Designing an antibody against a 4Fe-4S ferredoxin-type protein

The target was a 4Fe-4S ferredoxin-type domain-containing protein from unclassified Elusimicrobiota, and the sequence used may represent one domain of it.

Target sequence: MKKVKINSEKCKGCLLCISVCPNNCLKVSDKINKSGHKYVELINEEKCKFCSFCFIMCPDVAIEIVEE

The binder was an antibody Fv with this starting sequence: VH: QVQLQESGPGLVKPSETLSLTCTVSGGSISSSRDIWGWIRQPPGKGLEWIGSIDGSGGTLYNPSLKSRVTISVDTSKNQFSLKMNSMTAADTAVYYCARHDNSYGYSYSRDERFKLLYWGQGTLVTVSS VL: QSALTQPPSVSGAPGQRVAISCTGSSANVGSGYGVHWYQQLPRTAPKLLIYGNSKRPSGVPDRFSGSQSGTSASLVITGLQPEDEADYFCQSLDIGKLMGVFGTGTKVTVL

Co-folded model of the target and the binder:
């Protein structure tokens, strides 16, 4: 089973992954991480088609798609 | 060996819609990490990415073209297609289909992402009345 | 706008060295995305020449090399051959253009 994992501490809040997700599965958090950045969170995970656009576009390497 | 071939009309009237199809042979569009793209090149000018689609139908478009572009996939025919509305003379170009190669183990590195390994031979589309 | 800047042309005699610059911004070349280079022979589709700044696909001679520093990248051709006469384009991912912004292109002429 594929899963999207987000490392909130690596994310610097550029929000590019939100703009490239065709199924709107990501949002910006209301909280900040230890580095002082807002980060992205997964929402509507059931709509995710695992197309990898968010993973590939993330400059912080904060998003993974893993097989469990 | 993966091969891509564009097909569609070579002439489109102003304000009309371009419709192109890319047929893929020697490989399957359904690959989980491969992304299939459309790129264009006006005569004597540079390259412009139009948009891309994966086998699941997820699309990503160049923001400057997004309002008039639709890309779709038909996995049963191993084809993906481009529709571009409201064509003008500025849209005259060679249109290429291509594969963004993300399926090899090197895609973990940020600096290797979205390289275009496989290209079709291109099709000239002229917008003229 | 968003095209990566390249010189329109460079030239050299057979056996010489030519270099092609590709200048962008912190949103693309400078953001840690790799720069890819394509060779386009007359009336043909582009062909991948260099990827990930400096890596060569199988079949590309080692006289083609690439580098990236800051917001610029460079393609170098040593031992220039007549068959190297072509157009060369760089490409990078870009925050605003997403999956690809291409360079303006450089025509290499072999004298």
């Amino acid at each position: 089973m594929k899963k999207v994992k987000i490392n909130s501490e690596k994310c610097k809040g550029c929000l590019l992954c939100i703009s490239v997700c065709p199924n709107n599965c990501l949002k910006v958090s209301d909280k900040i991480n230890k580095s002082g950045h807002k980060y992205v969170e997964l929402i509507n995970e059931e709509k995710c088609k695992f197309c990898s656009f968010c993973f590939i576009m993330c400059p912080d390497v904060a998003i993974e798609i893993v097989e469990e | 060996q993966v091969q891509l071939q564009e097909s569609g009309p070579g002439l489109v009237k102003p304000s009309e819609t371009l419709s192109l199809t890319c047929t893929v042979s020697g490989g399957s569009i359904s690959s989980s990490r491969d992304i299939w793209g459309w790129i264009r090149q006006p005569p004597g000018k540079g390259l412009e990415w139009i948009g891309s689609i994966d086998g699941s139908g997820g699309t990503l478009y160049n923001p400057s073209l997004k309002s008039r572009v639709t890309i779709s996939v038909d996995t049963s025919k191993n084809q993906f297609s481009l529709k571009m509305n409201s064509m003008t003379a500025a849209d005259t170009a060679v249109y290429y289909c291509a594969r963004h190669d993300n399926s090899y183990g090197y895609s973990y590195s940020r600096d290797e992402r979205f390289k275009l390994l496989y290209w079709g031979q291109g099709t000239l589309v002229t917008v003229s009345s | 706008q968003s095209a990566l800047t390249q010189p329109p042309s460079v030239s050299g005699a057979p056996g010489q060295r030519v270099a092609i610059s590709c200048t962008g911004s912190s949103a693309n070349v400078g953001s840690g995305y790799g720069v890819h280079w394509y060779q386009q022979l007359p009336r043909t589709a582009p062909k991948l020449l260099i990827y990930g700044n400096s890596k060569r696909p199988s079949g590309v001679p080692d006289r083609f090399s690439g580098s990236q520093s800051g917001t610029s990248a460079s393609l170098v051709i040593t031992g220039l051959q007549p068959e190297d006469e072509a157009d060369y384009f760089c490409q990078s991912l870009d925050i605003g253009k997403l999956m690809g912004v291409f360079g303006t292109g450089t025509k290499v002429t072999v004298l």

The site spanned helices, loops and strands, mainly within target residues C14 to P22 and K49 to E67, along with target K2. Binder residues are labelled heavy or light and numbered sequentially along each chain. All structures and binding effects described here were computed, and none was measured. Each round mutated the incumbent, the best design so far. The first incumbent was the starting design, which could not be placed on the target with confidence.

Round 1 combined heavy I35M in CDR-H1 with light L98A in CDR-L3, and predicted affinity decreased. One branched side chain became more flexible and the other shrank to a methyl group. Neither design had a reliable pose, so no contact could be blamed.

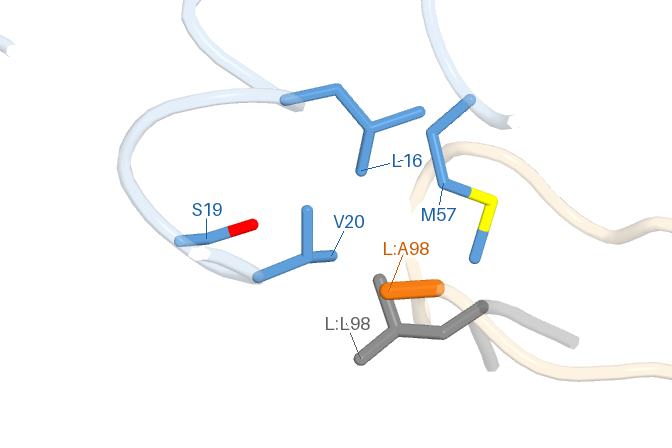
Light L98A is shown near target L16, S19, V20 and M57, with the old side chain gray, the new one orange and target residues blue. In every panel, a dashed line is a polar contact in that particular model; some don't hold up in repeat predictions, and the text doesn't count them.

Round 2 tried heavy I35F with light Y33F in CDR-L1, a pair predicted to impair binding. The first mutation added aromatic bulk and the second removed a hydroxyl. The binding geometry remained uncertain, leaving the result unexplained.

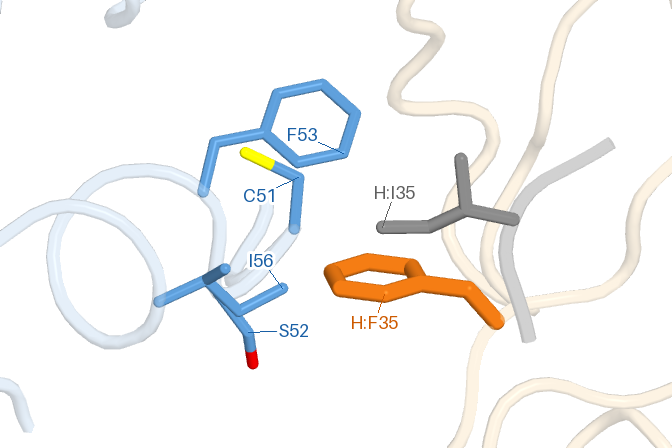
Heavy I35F is shown with target C51, S52, F53 and I56.

In round 3, heavy L60K in CDR-H2 gave a predicted loss. There was again no dependable pose, but the cost of exchanging leucine for charged lysine suggested that this position preferred a nonpolar side chain.

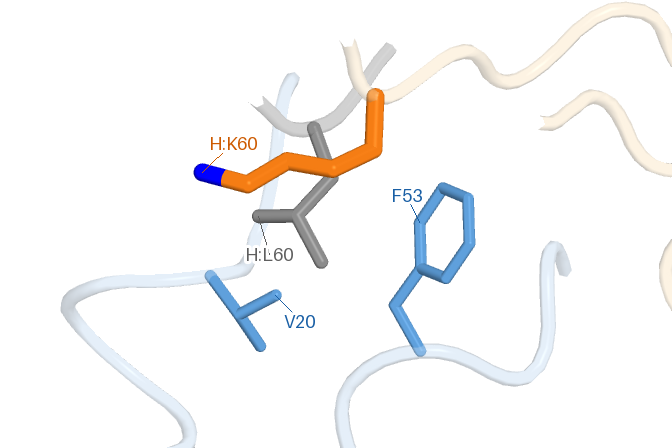
Heavy L60K appears beside target V20 and F53.

Round 4 introduced light S31T in CDR-L1, and predicted affinity increased. The complex could now be modelled with confidence, with the threonine just grazing target P59. Threonine keeps the hydroxyl of serine and adds a methyl group, which may have helped settle the loop, since so faint a contact explained little. This variant became the incumbent.

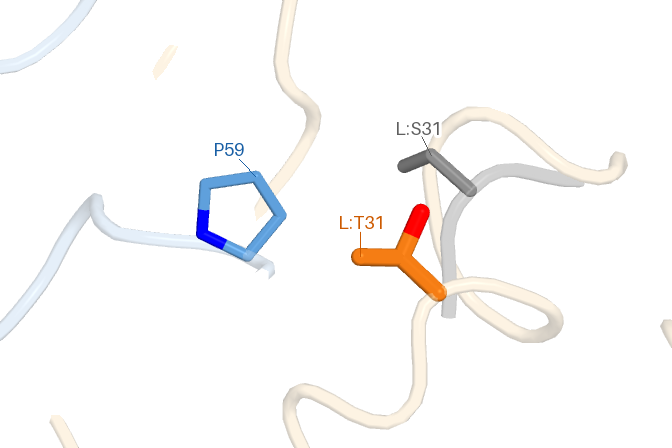
Light S31T is drawn with target P59.

Round 5 paired heavy Y104W in CDR-H3 with light K97R in CDR-L3, and predicted affinity was essentially unchanged. The tyrosine had rested against target I65, while the larger tryptophan reached target F55 as well. Neither lysine nor arginine at light 97 held a lasting contact. The extra packing brought no net benefit, and the incumbent stayed.

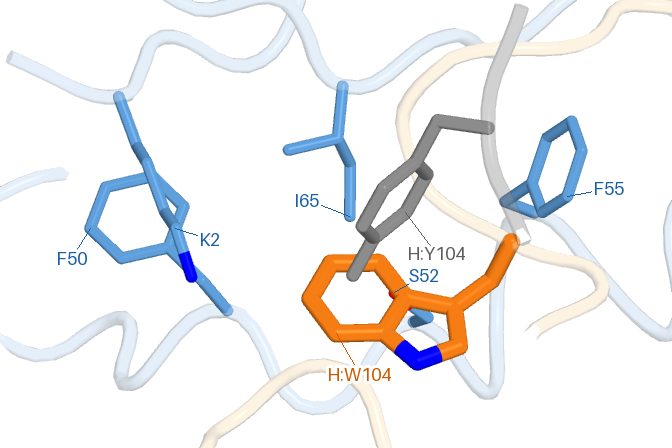
Heavy Y104W is shown near target K2, F55 and I65, with the old binder laid onto the new pose.

In round 6, light Y33K, I95F and K97R together were predicted to stabilize the complex. Light Y33 had lain against target M57 and P59 and hydrogen-bonded to the M57 backbone, whereas lysine only brushed P59. In CDR-L3, light I95 had touched target L16, and its replacement, phenylalanine, took over the packing on target M57 and P59. Light R97 still had no steady partner.

Elsewhere, heavy L60 gained contact with target M57 and light L98 with target L16, while heavy R110 lost its hydrogen bond to the target P59 backbone and light M99 left target F53. An aromatic ring suits methionine and proline surfaces, making light F95 a plausible contributor, but no mutation was isolated. All three were carried forward.

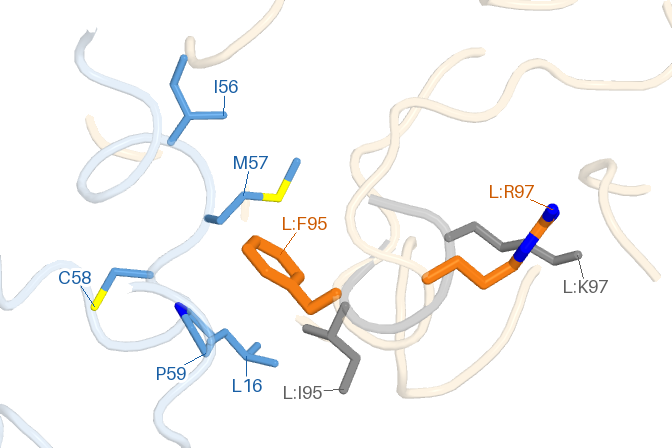
Light I95F and K97R appear with target L16, M57 and P59.

Round 7 tested heavy Y104R with light F95S, and predicted affinity decreased sharply. Heavy Y104 had packed against target S52 and F55, and light F95 against target M57 and P59. With both rings replaced by polar side chains, the antibody could no longer be placed reliably. Lost hydrophobic packing was a likely cause, although each mutation's share was unknown.

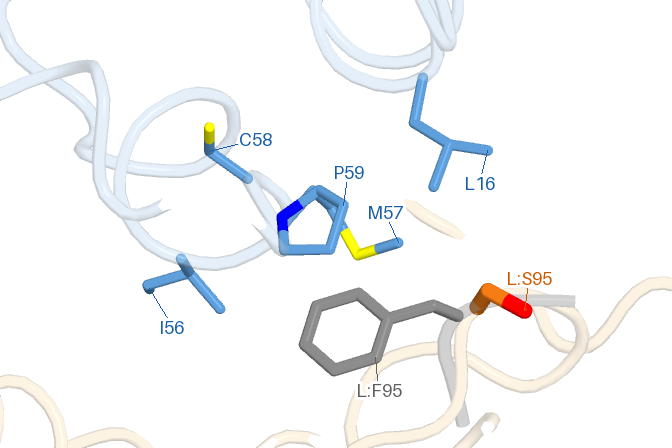
Light F95S is shown among target L16, M57, C58 and P59.

Round 8 brought heavy S32G in CDR-H1 and heavy R113K in CDR-H3, and predicted affinity was lower. Like arginine, the lysine hydrogen-bonded to the backbone of target F55, I56 and C58 and lay against F55 and I56. The glycine skimmed target K2, where serine had made no stable contact, and heavy L60 lost touch with target M57. Arginine's broad guanidinium group may have held the backbone better, or glycine may have loosened its loop.

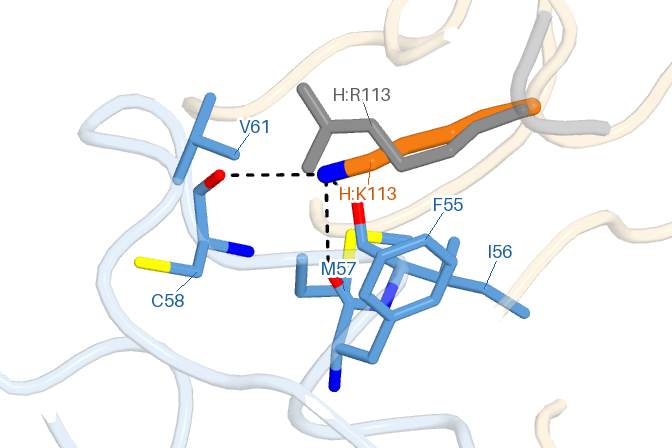
Heavy R113K is drawn beside target F55, I56 and C58.

In round 9, heavy S103P and Y104W produced a predicted gain. Heavy S103 had lacked a steady contact, but proline sat against target F55. Heavy Y104 had covered target S52 and F55, while tryptophan spanned target K2, F55 and I65. Proline may have stiffened CDR-H3 while the larger ring buried more surface. Both entered the incumbent.

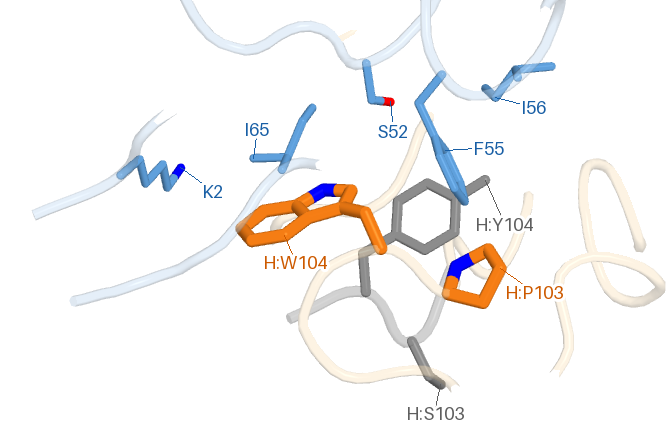
Heavy S103P and Y104W appear with target K2, S52, F55 and I65.

Round 10 made the single mutation light M99Y in CDR-L3, which was predicted to impair binding severely. Methionine had made only glancing contact with target M57, and with tyrosine the pose became uncertain. The rigid ring may have been hard to accommodate in the loops as they then stood.

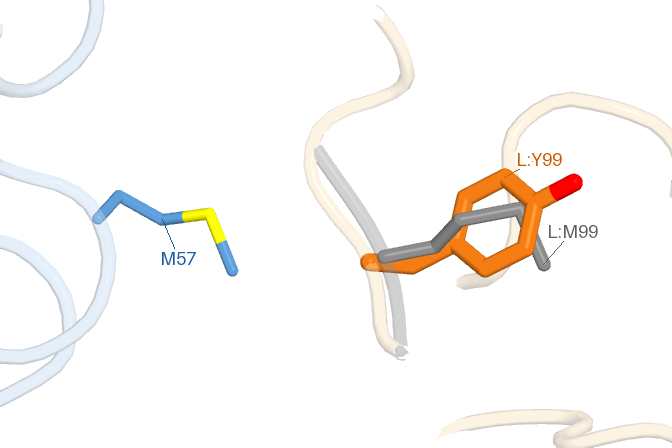
Light M99Y is shown next to target M57.

Round 11 combined heavy E112D in CDR-H3 with light G100A in CDR-L3, and predicted affinity was higher. Neither position consistently touched the target before or after, so contacts did not explain the result. A shorter acidic side chain and a less flexible backbone could have altered the loop shapes. Both mutations were kept.

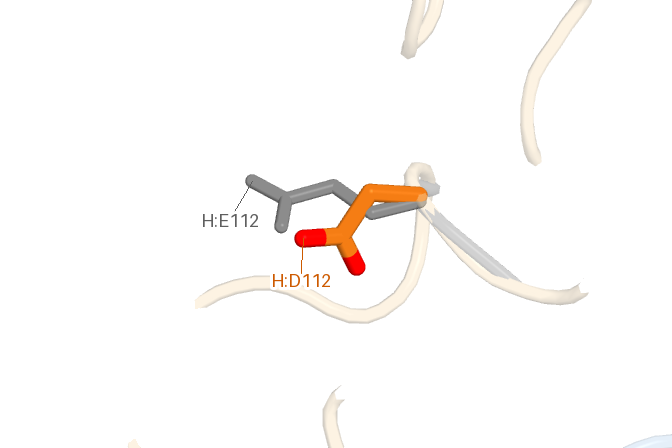
Heavy E112D is shown, with no target residue near enough to draw.

In round 12, heavy L117D in CDR-H3 and light M99Y were predicted to improve binding. Heavy 117 had no steady target contact in either form. Where light M99 had grazed target M57, tyrosine nestled against target L16, V20 and M57. Light F95 also gained target L16, while light L98 withdrew from target L16 and V20 and light L93 from target M57.

This was the same tyrosine that had fared badly in round 10, now accompanied by heavy D112, heavy D117 and light A100. One or more of these presumably allowed the ring to reach the hydrophobic patch, showing how a mutation's value can depend on residues outside the interface. The double mutant became the incumbent.

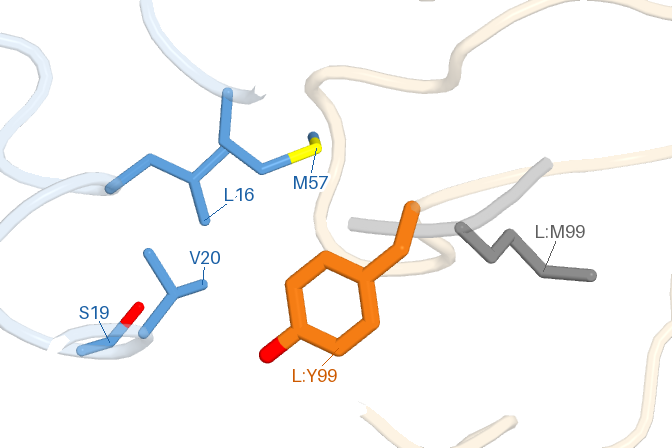
Light M99Y is drawn with target L16, S19, V20 and M57.

Round 13 tested the reversion heavy W104Y, which was predicted to destabilize the complex. Tyrosine kept the contacts with target F55 and I65 but lost target K2. Heavy P103 also came away from target F55, although heavy N102 gained target I56. This single change showed that tryptophan was preferred in this background, probably for its wider reach, even though the pair in round 5 had made no difference.

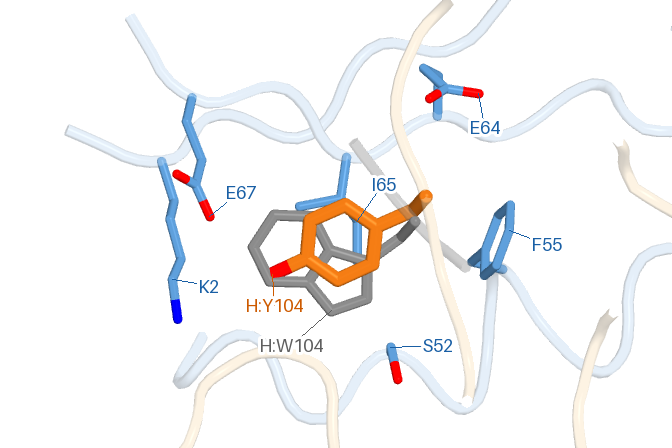
Heavy W104Y appears near target K2, F55 and I65.

Round 14 joined heavy W104Y to light F95V, and the predicted loss was large. Heavy W104 had touched target K2, F55 and I65, and light F95 had covered target L16, M57, C58 and P59. No trustworthy pose remained. Because the reversion alone had cost less, the added damage pointed to valine, which was probably too short to span the surface that phenylalanine covered.

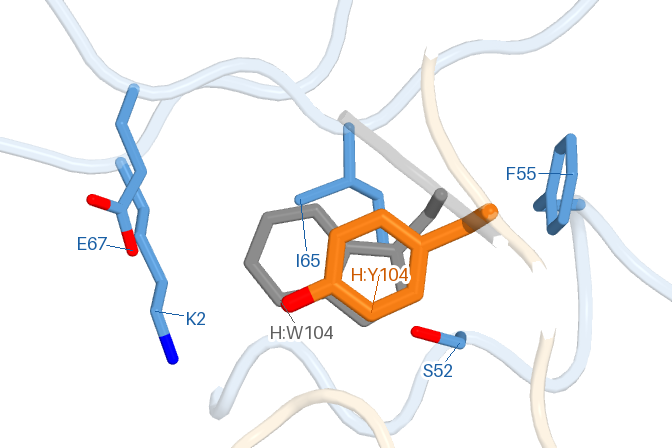
Heavy W104Y is shown with target K2, S52, F55, I65 and E67.

With heavy S52G in CDR-H2 in round 15, predicted affinity was far lower. The serine had only brushed target F53, yet without it the binding mode became uncertain. That slight contact did not account for the effect, and the serine may instead have supported the shape of its loop.

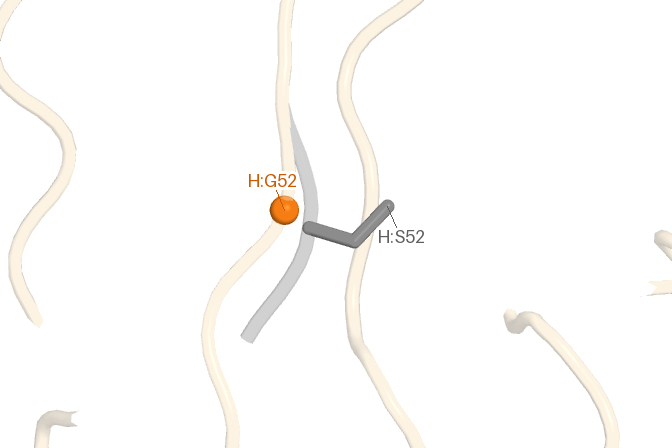
Heavy S52G is drawn, with no target residue close enough to include.

Round 16 introduced heavy L60D, which was predicted to destabilize the complex greatly. Leucine had fitted against target V20, F53 and M57, whereas the aspartate variant could not be positioned with confidence. Burying a charge among these nonpolar residues would be costly, an interpretation also consistent with lysine in round 3.

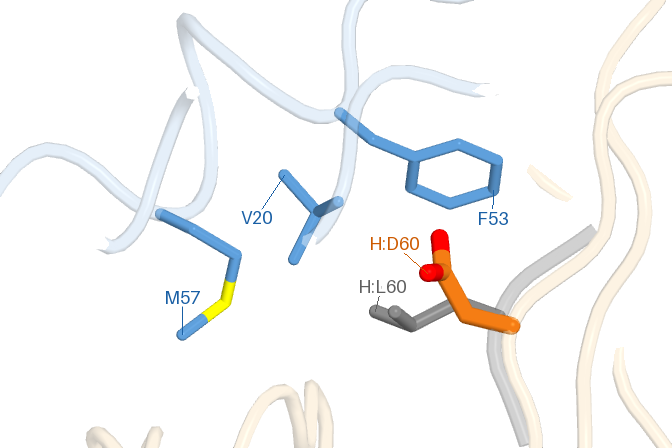
Heavy L60D appears with target V20, F53 and M57, the variant laid onto the earlier design's pose.

In round 17, light L98R increased predicted affinity. By this stage the leucine had no persistent target contact, and arginine made none either. A backbone hydrogen bond between heavy G105 and target I65 disappeared, so the contacts offered no explanation. A charged residue may simply have suited an exposed position, and it was carried forward.

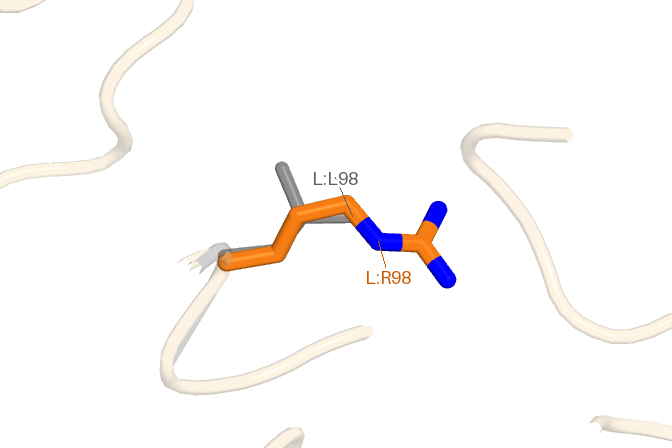
Light L98R is shown, with no target residue within drawing range.

Round 18 paired heavy I53L with heavy D54W in CDR-H2, and predicted affinity decreased steeply. Heavy I53 had lightly touched target F53, and heavy D54 had rested on target C51. The variant had no well-defined pose. Tryptophan may have been too bulky there, but a contribution from the leucine could not be excluded.

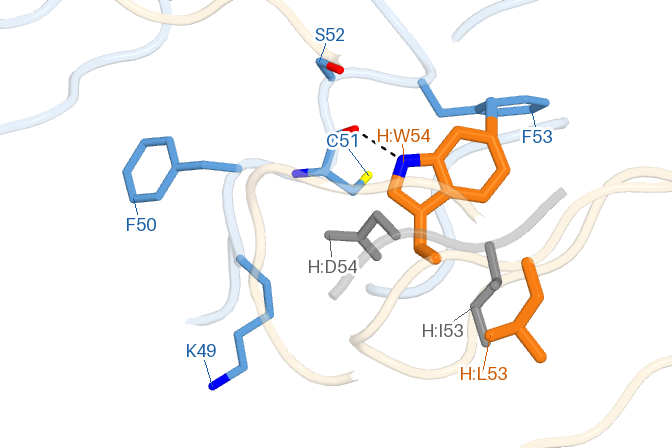
Heavy I53L and D54W are drawn near target K49, C51 and F53.

The best design overall came from round 17, with a confidently modelled interface and far higher predicted affinity than the start. It carried heavy S103P, Y104W, E112D and L117D, together with light S31T, Y33K, I95F, K97R, L98R, M99Y and G100A.

Final sequence: VH: QVQLQESGPGLVKPSETLSLTCTVSGGSISSSRDIWGWIRQPPGKGLEWIGSIDGSGGTLYNPSLKSRVTISVDTSKNQFSLKMNSMTAADTAVYYCARHDNPWGYSYSRDDRFKLDYWGQGTLVTVSS VL: QSALTQPPSVSGAPGQRVAISCTGSSANVGTGKGVHWYQQLPRTAPKLLIYGNSKRPSGVPDRFSGSQSGTSASLVITGLQPEDEADYFCQSLDFGRRYAVFGTGTKVTVL

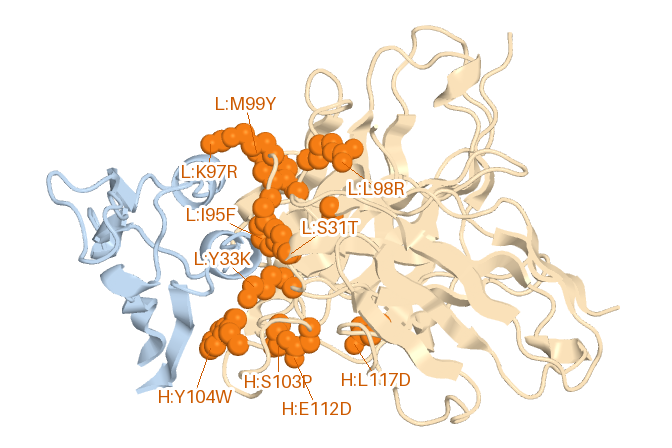
The final complex shows the target in pale blue and the binder in pale orange, with side chains that differ from the start as orange spheres.

Against this target, the predictions favored broad coverage of nonpolar surface by large rings. Light F95 covered target L16, M57, C58 and P59, and light Y99 met target L16, V20 and M57. Heavy W104 spanned target K2, F55 and I65, with heavy P103 beside it on F55. Aliphatic heavy L60 lay against target V20, F53 and M57, supported by heavy I35 on target F53 and by heavy F114 and light L93 on target I56.

The favored design also held polar anchors. Heavy R113 hydrogen-bonded to the backbone of target F55, I56 and C58, heavy R110 formed a salt bridge with target E64, and heavy N102 and light R97 hydrogen-bonded to target S52 and S19, respectively. Their individual contributions were not isolated.

The predictions argued against a charge at heavy 60, smaller side chains at light 95 or heavy 104, glycine at heavy 52, and the combination of leucine and tryptophan at heavy 53 and 54. They favored tyrosine at light 99 only in the company of heavy D112, heavy D117 and light A100, so large rings were best judged together with the loops that presented them.